The starting design is a nanobody modelled against YtrA, a bacterial helix-turn-helix transcriptional repressor.

Target: MYVDFEAGIPIWMQLVDEFTRRIVSGAWAPGARVPSVRELAAELGVNPNTAQRALAELERRELCRTERTAGRFITDSAERVDALRIELAQLSADDYIRAARGLGLTHEQAQQLITSSWHSYDLNPEGR

Starting design: EVQLVESGGGLVQAGGSLRLSCVASGILFDRGIMAWYRQPPGNERDWVATILYDIIVYADSVKGRFTVSRDNAKNTLYLQMNSLEPEDTATYYCWDGRNRIWGQGTLVTVSS

Predicted structure:
């Protein structure tokens, strides 16, 4: 997978963002083995120390763990991954709430709009 | 459409302070990594600071003098600049990594 790194910004921070999105999307499923530092460095075209630092940050945030003889694994906690999804979505939810309230929608109207729109995406899962 | 608008630049004496704002217009879904950059006159754009979730990292040249913060209710990213030096003179830009967009910039001039 290609990651388009922005110049100047520490690459390890950009990797934390990328790896977090892999976890949230399920590309790195709960309990799955994380590719080795060497494999990630080769895949992404980065220094192994940079990949290691990004993985250490994921571990600090309890998104993965190192098992000494077995390697590194994504958290088994579906609850932790769901909490992360909600945290990332909260900013978008806040934006929606502000817009809906600004237009004068009631709580019920705002909820119904989400429900009807959600079902529309079920009919066209590839179109956003 | 998503746009970033920086403001708060101006003329300030060395040792002074300024607070820059970057206001996002439009609805930003899934706001990931954001950054401040600056472009000194006649030079290339340099990275200043980055924010990602609860993580903030600064360039060595501004560490301890500049502080980044975010106000989600106002869709605004801030750069508090203290102890300004003439070498901080630049046009300051906000960058959004999700949409890969830049603001128009705000000029900061630090006089000796």
């Amino acid at each position: 997978m290609y990651v388009d790194f922005e110049a100047g910004i520490p690459i390890w921070m950009q990797l934390v963002d990328e790896f977090t999105r892999r976890i949230v999307s399920g590309a790195w499923a709960p309990g799955a083995r994380v590719p080795s530092v060497r494999e990630l460095a080769a895949e992404l075209g980065v220094n192994p120390n940079t990949a290691q630092r990004a993985l250490a940050e994921l571990e600090r945030r309890e998104l993965c763990r190192t098992e000494r003889t077995a390697g590194r694994f994504i958290t088994d906690s579906a609850e932790r991954v769901d909490a992360l999804r909600i945290e990332l979505a909260q900013l978008s939810a806040d934006d929606y709430i502000r817009a809906a309230r600004g237009l004068g929608l009631t709580h019920e109207q705002a909820q119904q709009l989400i429900t009807s729109s959600w079902h529309s995406y079920d009919l066209n899962p590839e179109g956003r | 459409e998503v746009q970033l608008v920086e403001s708060g630049g101006g003329l300030v004496q060395a040792g002074g302070s300024l607070r820059l704002s970057c206001v996002a217009s439009g609805i930003l879904f899934d706001r990931g990594i954001m950054a401040w950059y600056r472009q000194p006159p006649g030079n290339e754009r340099d990275w200043v600071a980055t924010i990602l979730y609860d993580i903030i990292v600064y360039a060595d040249s501004v560490k301890g003098r500049f502080t980044v913060s975010r106000d989600n209710a106002k869709n605004t990213l801030y750069l508090q600049m203290n102890s300004l030096e003439p070498e901080d003179t630049a046009t300051y830009y906000c960058w959004d990594g999700r949409n890969r967009i830049w603001g128009q910039g705000t000029l900061v001039t630090v006089s000796s």

Residues are numbered sequentially along each chain, not by an antibody convention. The binder's framework residues Tyr37 and Trp47, with Trp95 of CDR3, gather around the target's loop at Ile9. Binder Ile33, Thr50, Leu52, Ile55 and Val57 surround Met13 on the adjoining target helix. CDR1 reaches another helix, at target Leu91 and Ser92, while binder Asp54 and Arg100 form salt bridges with target Arg60 and Asp4, respectively.

Every structure and outcome here comes from computation, not measurement. Each mutant is built on the best design so far, the incumbent, and compared with it.

The first mutant swaps Leu28 to Ala and Arg31 to Lys, and its predicted binding outlook is neutral. Binder Leu28 only grazes target Ser92 and Asp95, so alanine has little to lose. Lys31 keeps arginine's positive charge and long hydrocarbon stem, and rests on target Leu91 as before. Neither swap is kept.

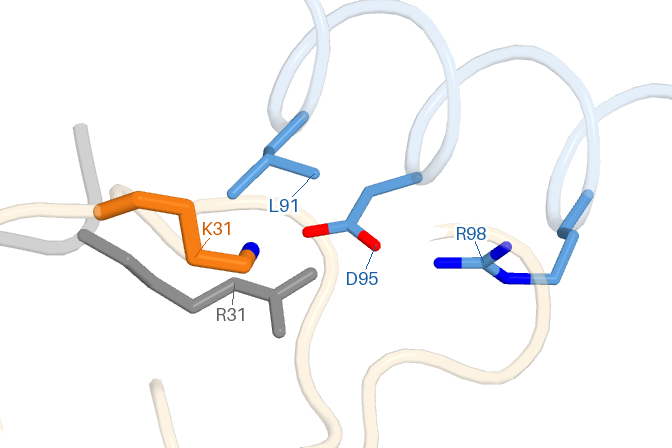
Arg31 to Lys near target Leu91, Asp95 and Arg98, with the old side chain gray, the new one orange and target residues blue. The close-ups each come from a single predicted structure, whose polar contacts are dashed; some don't hold up in repeat predictions, and the text doesn't count them.

Once Phe29 to Leu and Thr50 to Lys are in the sequence, predicted affinity is far lower. In the incumbent, Phe29 lies against target Ser92 and Thr50 against Ile9 and Met13, but the mutant has no reliable pose. A long, charged lysine plausibly fits badly between those hydrophobic side chains, though the paired swaps cannot be judged separately.

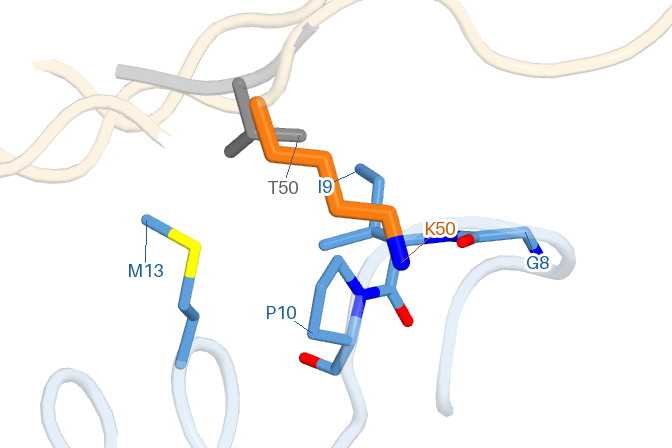
Thr50 to Lys, laid onto the earlier pose, near target Ile9, Pro10 and Met13.

The mutant with Asp30 to Tyr and Ile55 to Phe gives a large predicted loss. Binder Asp30 barely reaches target Leu88 and Ser92, while Ile55 sits against Met13 and Glu57. Both replacements bring bulky rings that may crowd the interface, but without a trustworthy pose that remains a guess.

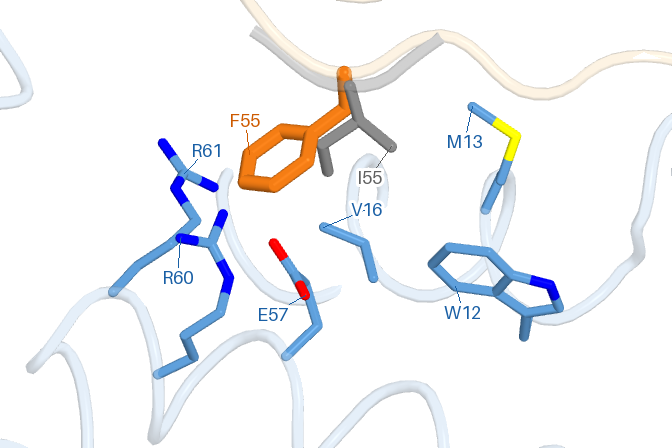
Ile55 to Phe, laid onto the earlier pose, near target Trp12, Met13 and Glu57.

What Leu52 to Ile and Trp95 to His do to modelled binding is weaken it severely. Binder Leu52 fits against target Met13, Val16 and Asp17, and Trp95 covers Glu6 and Ile9. The mutant finds no convincing placement. Isoleucine branches closer to the backbone than leucine, and histidine is smaller and more polar than tryptophan, so either could spoil the fit.

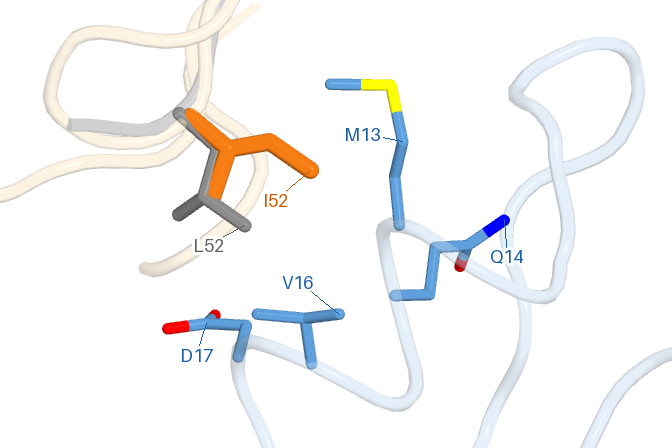
Leu52 to Ile, laid onto the earlier pose, near target Met13, Val16 and Asp17.

Introducing Ile33 to His and Thr50 to Met sharply decreases predicted affinity. Binder Ile33 meets target Met13 and Gln14, next to where Thr50 meets Ile9 and Met13. The new pose is too uncertain to read. Methionine, unlike lysine, is uncharged, so if position 50 contributes to both losses, length may matter more than charge.

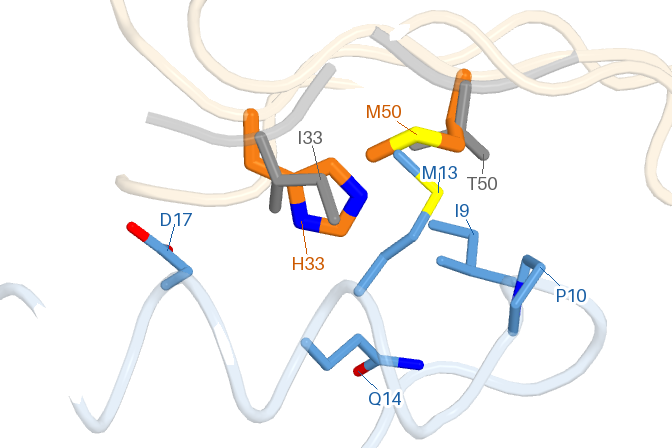
Ile33 to His and Thr50 to Met, laid onto the earlier pose, near target Ile9, Met13 and Gln14.

Per the model, Ile33 to Arg with Val57 to Ser probably lowers affinity a great deal. Both original side chains touch target Met13, and Val57 also touches Trp12. Making them polar presumably strips hydrophobic cover from this patch, and no dependable pose emerges. The starting design remains the incumbent.

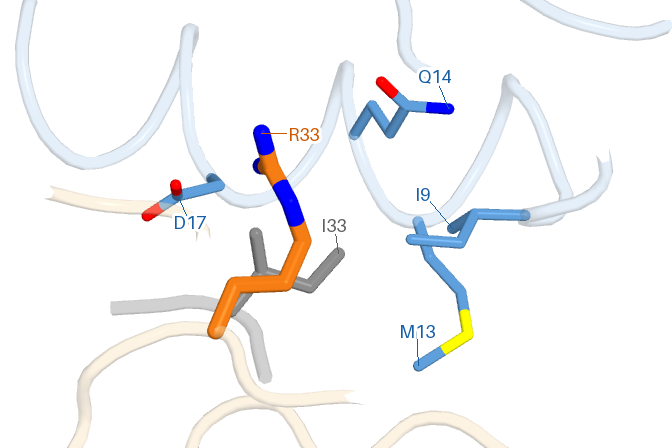
Ile33 to Arg, laid onto the earlier pose, near target Met13, Gln14 and Asp17.

For Arg98 to Phe and Asn99 to Arg in the binder's CDR3, the predicted outlook is positive. Neither original residue holds a steady contact. Now Phe98 lies on target Leu88 and Leu91, and Arg99 forms a salt bridge with Asp95, matching a nonpolar ring to leucines and a positive charge to an acid.

The pose also shifts. Binder Ile27 reaches target Leu91 and Asp94, and Ser25 gains a backbone hydrogen bond to the target's Arg98, while some CDR2 packing is lost. The credit belongs to the pair, and this mutant becomes the incumbent.

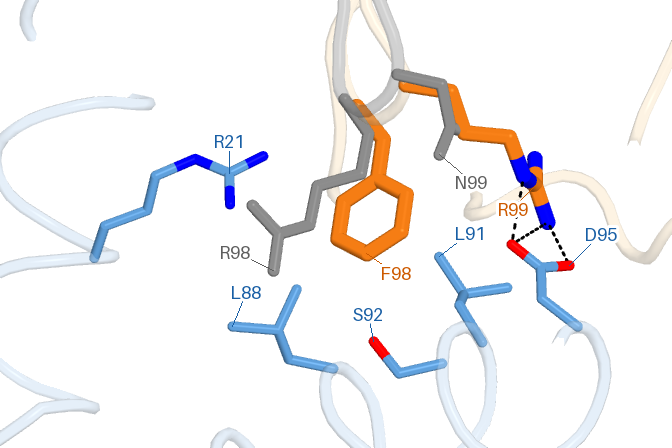
Arg98 to Phe and Asn99 to Arg, with the old binder laid onto the new pose, near target Leu88, Leu91 and Asp95.

With Asp54 to Glu in place, affinity is expected to be about unchanged. The longer acid forms salt bridges with target Arg60 and Arg61, but like aspartate it sits near the negative Glu57. That repulsion, or glutamate's extra flexibility, may limit the benefit. Asp54 stays.

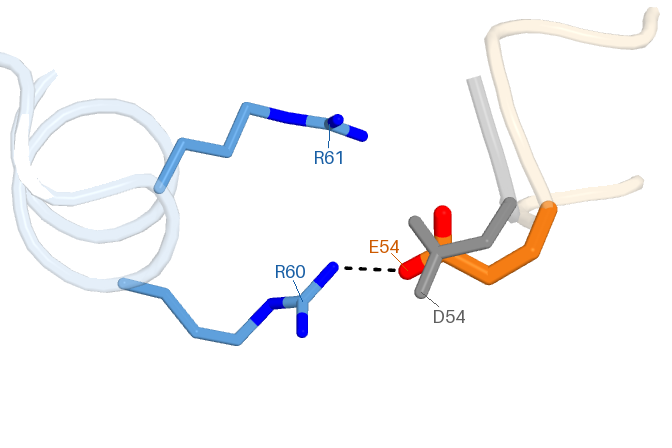
Asp54 to Glu near target Arg60 and Arg61.

The Ile33 to Trp mutant shows a large predicted loss. Tryptophan keeps isoleucine's contacts with target Ile9, Gln14 and Asp17 but loses Met13. Elsewhere, binder Phe29 comes off target Glu87, Leu88 and Leu91, despite new contacts from CDR3. This swap stands alone, and it suggests that a broad, rigid ring here disturbs how the whole binder sits.

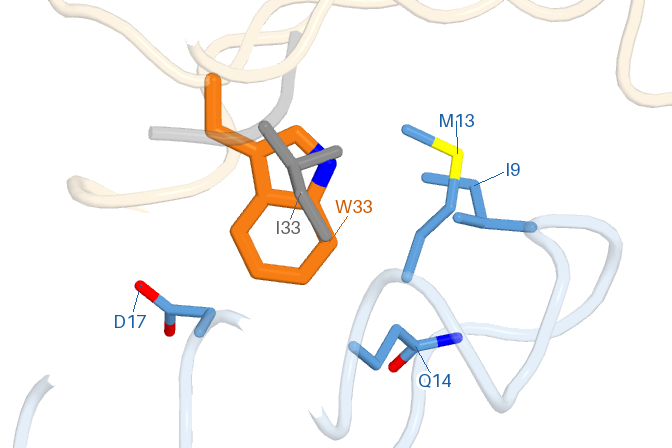
Ile33 to Trp near target Ile9, Met13, Gln14 and Asp17.

The predicted effect of Tyr53 to Phe with Arg99 to Asn is to weaken binding. Phe53 keeps tyrosine's contact with target Arg61 and adds Thr20 and Leu88. Asn99, however, loses the salt bridge to Asp95, and the contacts gained earlier by binder Ser25 and Ile27 disappear. The lost charge pair is a plausible cause, though removing tyrosine's hydroxyl may also matter.

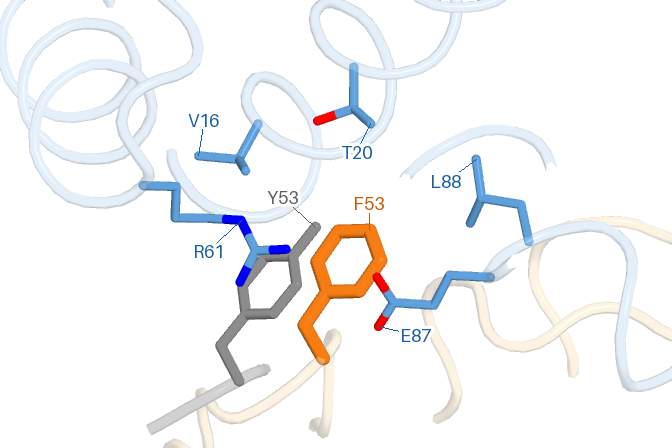
Tyr53 to Phe near target Thr20, Arg61 and Leu88.

Putting Phe29 to Ile and Val57 to Pro into the binder greatly decreases computed affinity. In the incumbent, Phe29 spans target Glu87, Leu88 and Leu91, and Val57 rests on Pro10 and Met13. The mutant cannot be placed with confidence. Proline removes a backbone hydrogen-bond donor and could distort the CDR2 strand, but its effect is not isolated.

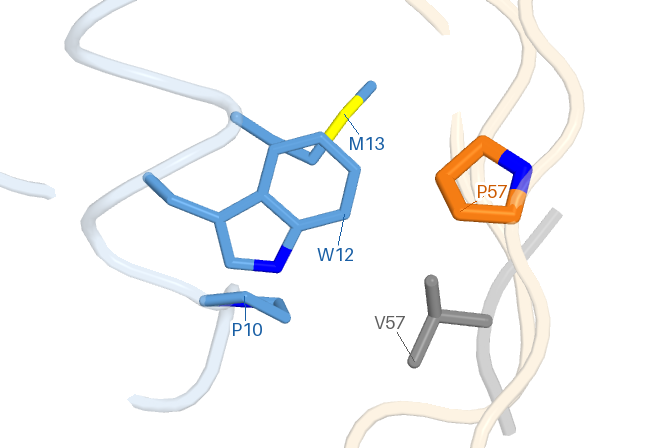
Val57 to Pro, laid onto the earlier pose, near target Pro10, Trp12 and Met13.

According to the model, Phe29 to Ser probably boosts affinity. Serine keeps only the contact with target Leu91, giving up Glu87 and Leu88, and binder Asp54 no longer sits close to target Glu57. The contacts do not fully explain the gain, although a small polar residue may let CDR1 settle more comfortably. The earlier leucine and isoleucine came with other swaps, so they say little about this position. Ser29 joins the incumbent.

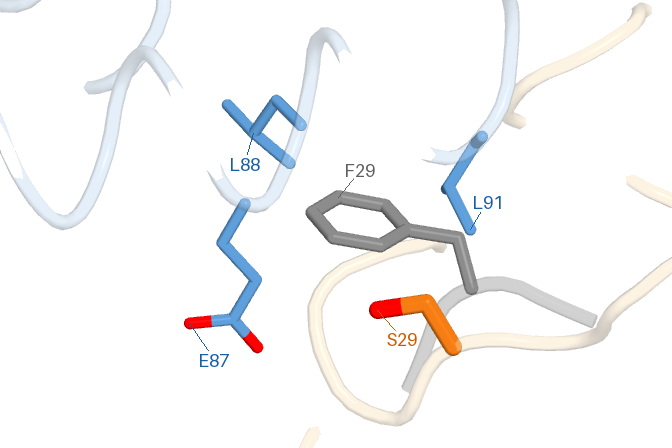
Phe29 to Ser near target Glu87, Leu88 and Leu91.

Arg31 to Ser together with Ile33 to Met has a positive predicted outlook. Ser31 stays against target Glu87 and Leu88 but gives up Leu84 and arginine's salt bridge to Glu87. Met33 touches Ile9 as well as Met13 and Gln14, and binder Ile27 gains target Gln90, while Asp54 moves back near Glu57. A slim, flexible methionine may follow this surface in a way tryptophan cannot, but neither swap is tested alone. Both are carried forward.

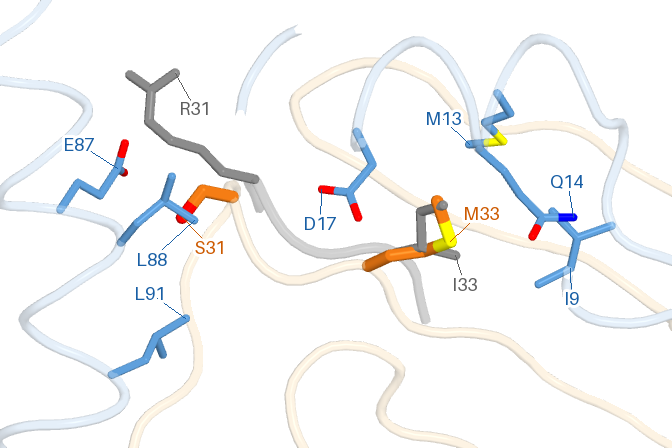
Arg31 to Ser and Ile33 to Met near target Ile9, Met13, Gln14, Glu87 and Leu88.

After Leu28 to Ile, predicted affinity is essentially unchanged. Either side chain only brushes target Leu91, and small contact shifts nearby bring no net benefit. As the earlier alanine also suggests, this position seems peripheral. Leu28 stays.

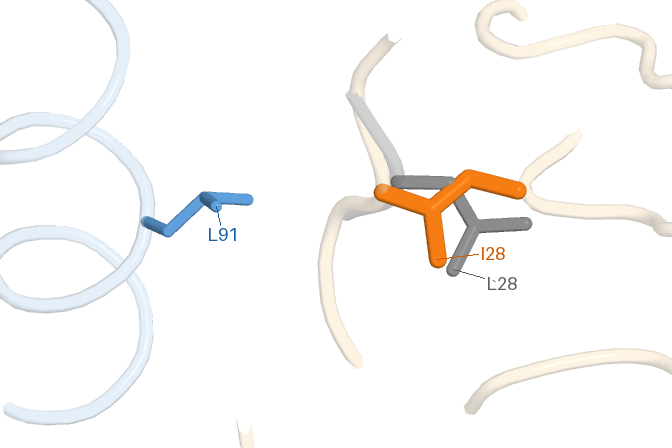
Leu28 to Ile near target Leu91.

The Arg99 to His mutant comes out at predicted parity. Histidine still lies against target Asp95, with a hydrogen bond replacing the salt bridge. Since asparagine makes no firm contact here, reaching the acid with a hydrogen-bond donor may matter more than carrying a full charge. The incumbent keeps Arg99.

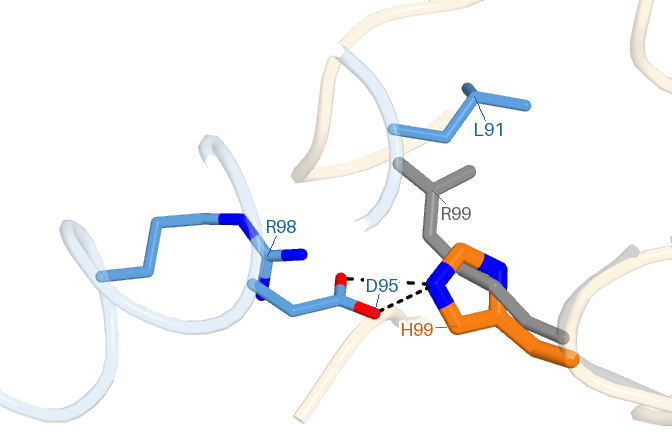
Arg99 to His near target Leu91, Asp95 and Arg98.

What Ile55 to Arg does to modelled binding is leave it much as it is. Arginine gains a salt bridge with target Glu57, but loses isoleucine's packing on Trp12 and Met13 and approaches the positive Arg60. These effects plausibly cancel, and Ile55 stays.

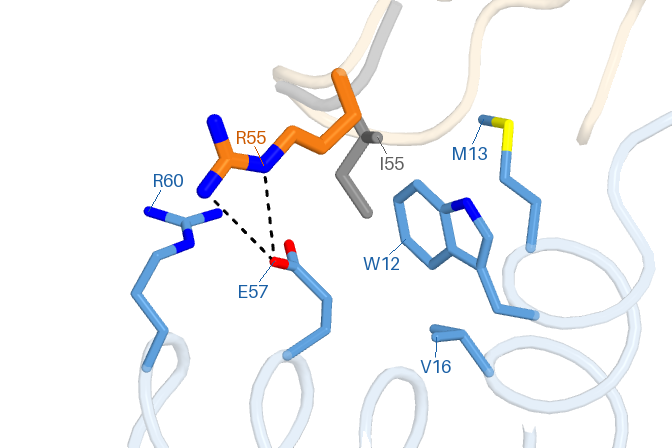
Ile55 to Arg near target Trp12, Met13, Glu57 and Arg60.

Introducing Ile27 to Pro decreases predicted affinity. Proline still touches target Leu91 and Asp94 but no longer reaches Gln90, and binder Ser31 loses its contact with Glu87. Shorter reach and a constrained backbone may both loosen CDR1's fit along this helix, so the swap is dropped.

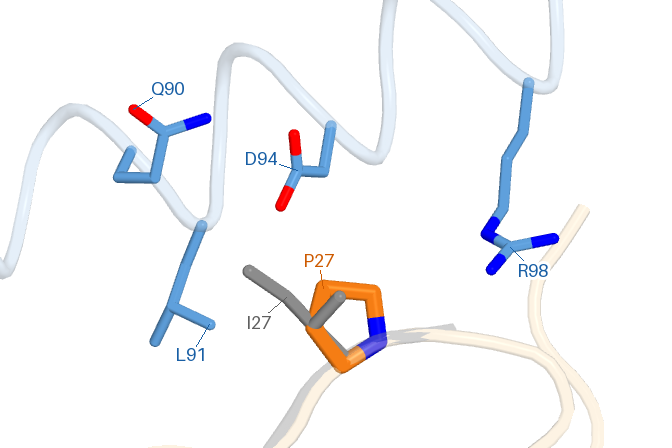
Ile27 to Pro near target Gln90, Leu91 and Asp94.

Per the model, returning the binder's Phe98 to Arg and Arg99 to Asn probably lowers affinity steeply. The restored arginine still touches target Leu91, but Asn99 barely reaches Asp95 and the salt bridge is gone. Binder Ile27 also leaves target Gln90 and Leu91, and Ser29 leaves Leu91. The CDR3 pair therefore seems to help hold CDR1 against the same helix.

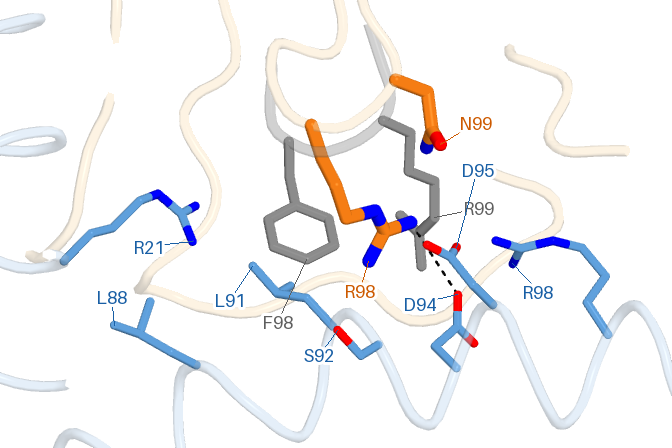
Phe98 to Arg and Arg99 to Asn near target Leu88, Leu91 and Asp95.

The best design overall carries Phe29 to Ser, Arg31 to Ser, Ile33 to Met, Arg98 to Phe and Asn99 to Arg. It is predicted to bind far better than the starting design, with a confidently modelled interface.

Final design: EVQLVESGGGLVQAGGSLRLSCVASGILSDSGMMAWYRQPPGNERDWVATILYDIIVYADSVKGRFTVSRDNAKNTLYLQMNSLEPEDTATYYCWDGFRRIWGQGTLVTVSS

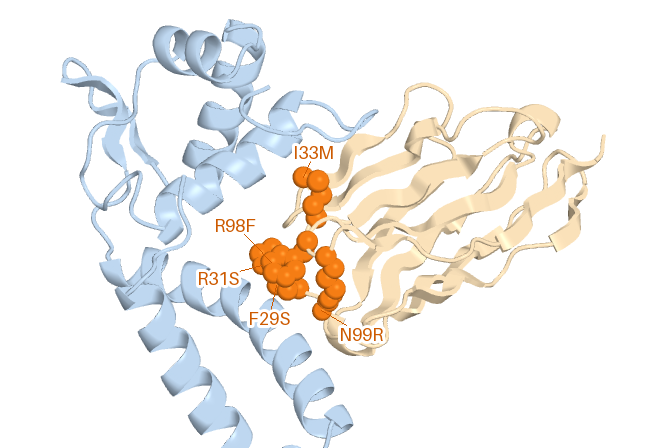
The whole final complex, with the target pale blue, the binder pale orange and side chains that differ from the start as orange spheres.

The predictions favor a binder that holds two regions of this target at once. Around target Ile9, Trp12 and Met13, they favor close, largely hydrophobic cover from binder Tyr37, Trp47, Trp95, Thr50, Leu52, Ile55 and Val57, with a slim nonpolar residue such as methionine at position 33. Tryptophan at 33 is strongly disfavored. Longer residues at 50, and polar residues or proline at 57, also merit caution, though these appear only in paired swaps.

Along the target helix from Glu87 to Asp95, the predictions favor binder Ile27 and Phe98 against Leu91, and arginine or histidine at 99 to engage Asp95. Small serines suit positions 29 and 31, with Ser29 hydrogen-bonding to target Glu87 in the final model. Proline at 27 and the original Arg98 and Asn99 pair are best avoided. Near target Glu57, Arg60 and Arg61, where opposite charges lie close together, either acid serves at binder position 54, and an added salt bridge brings no clear predicted gain.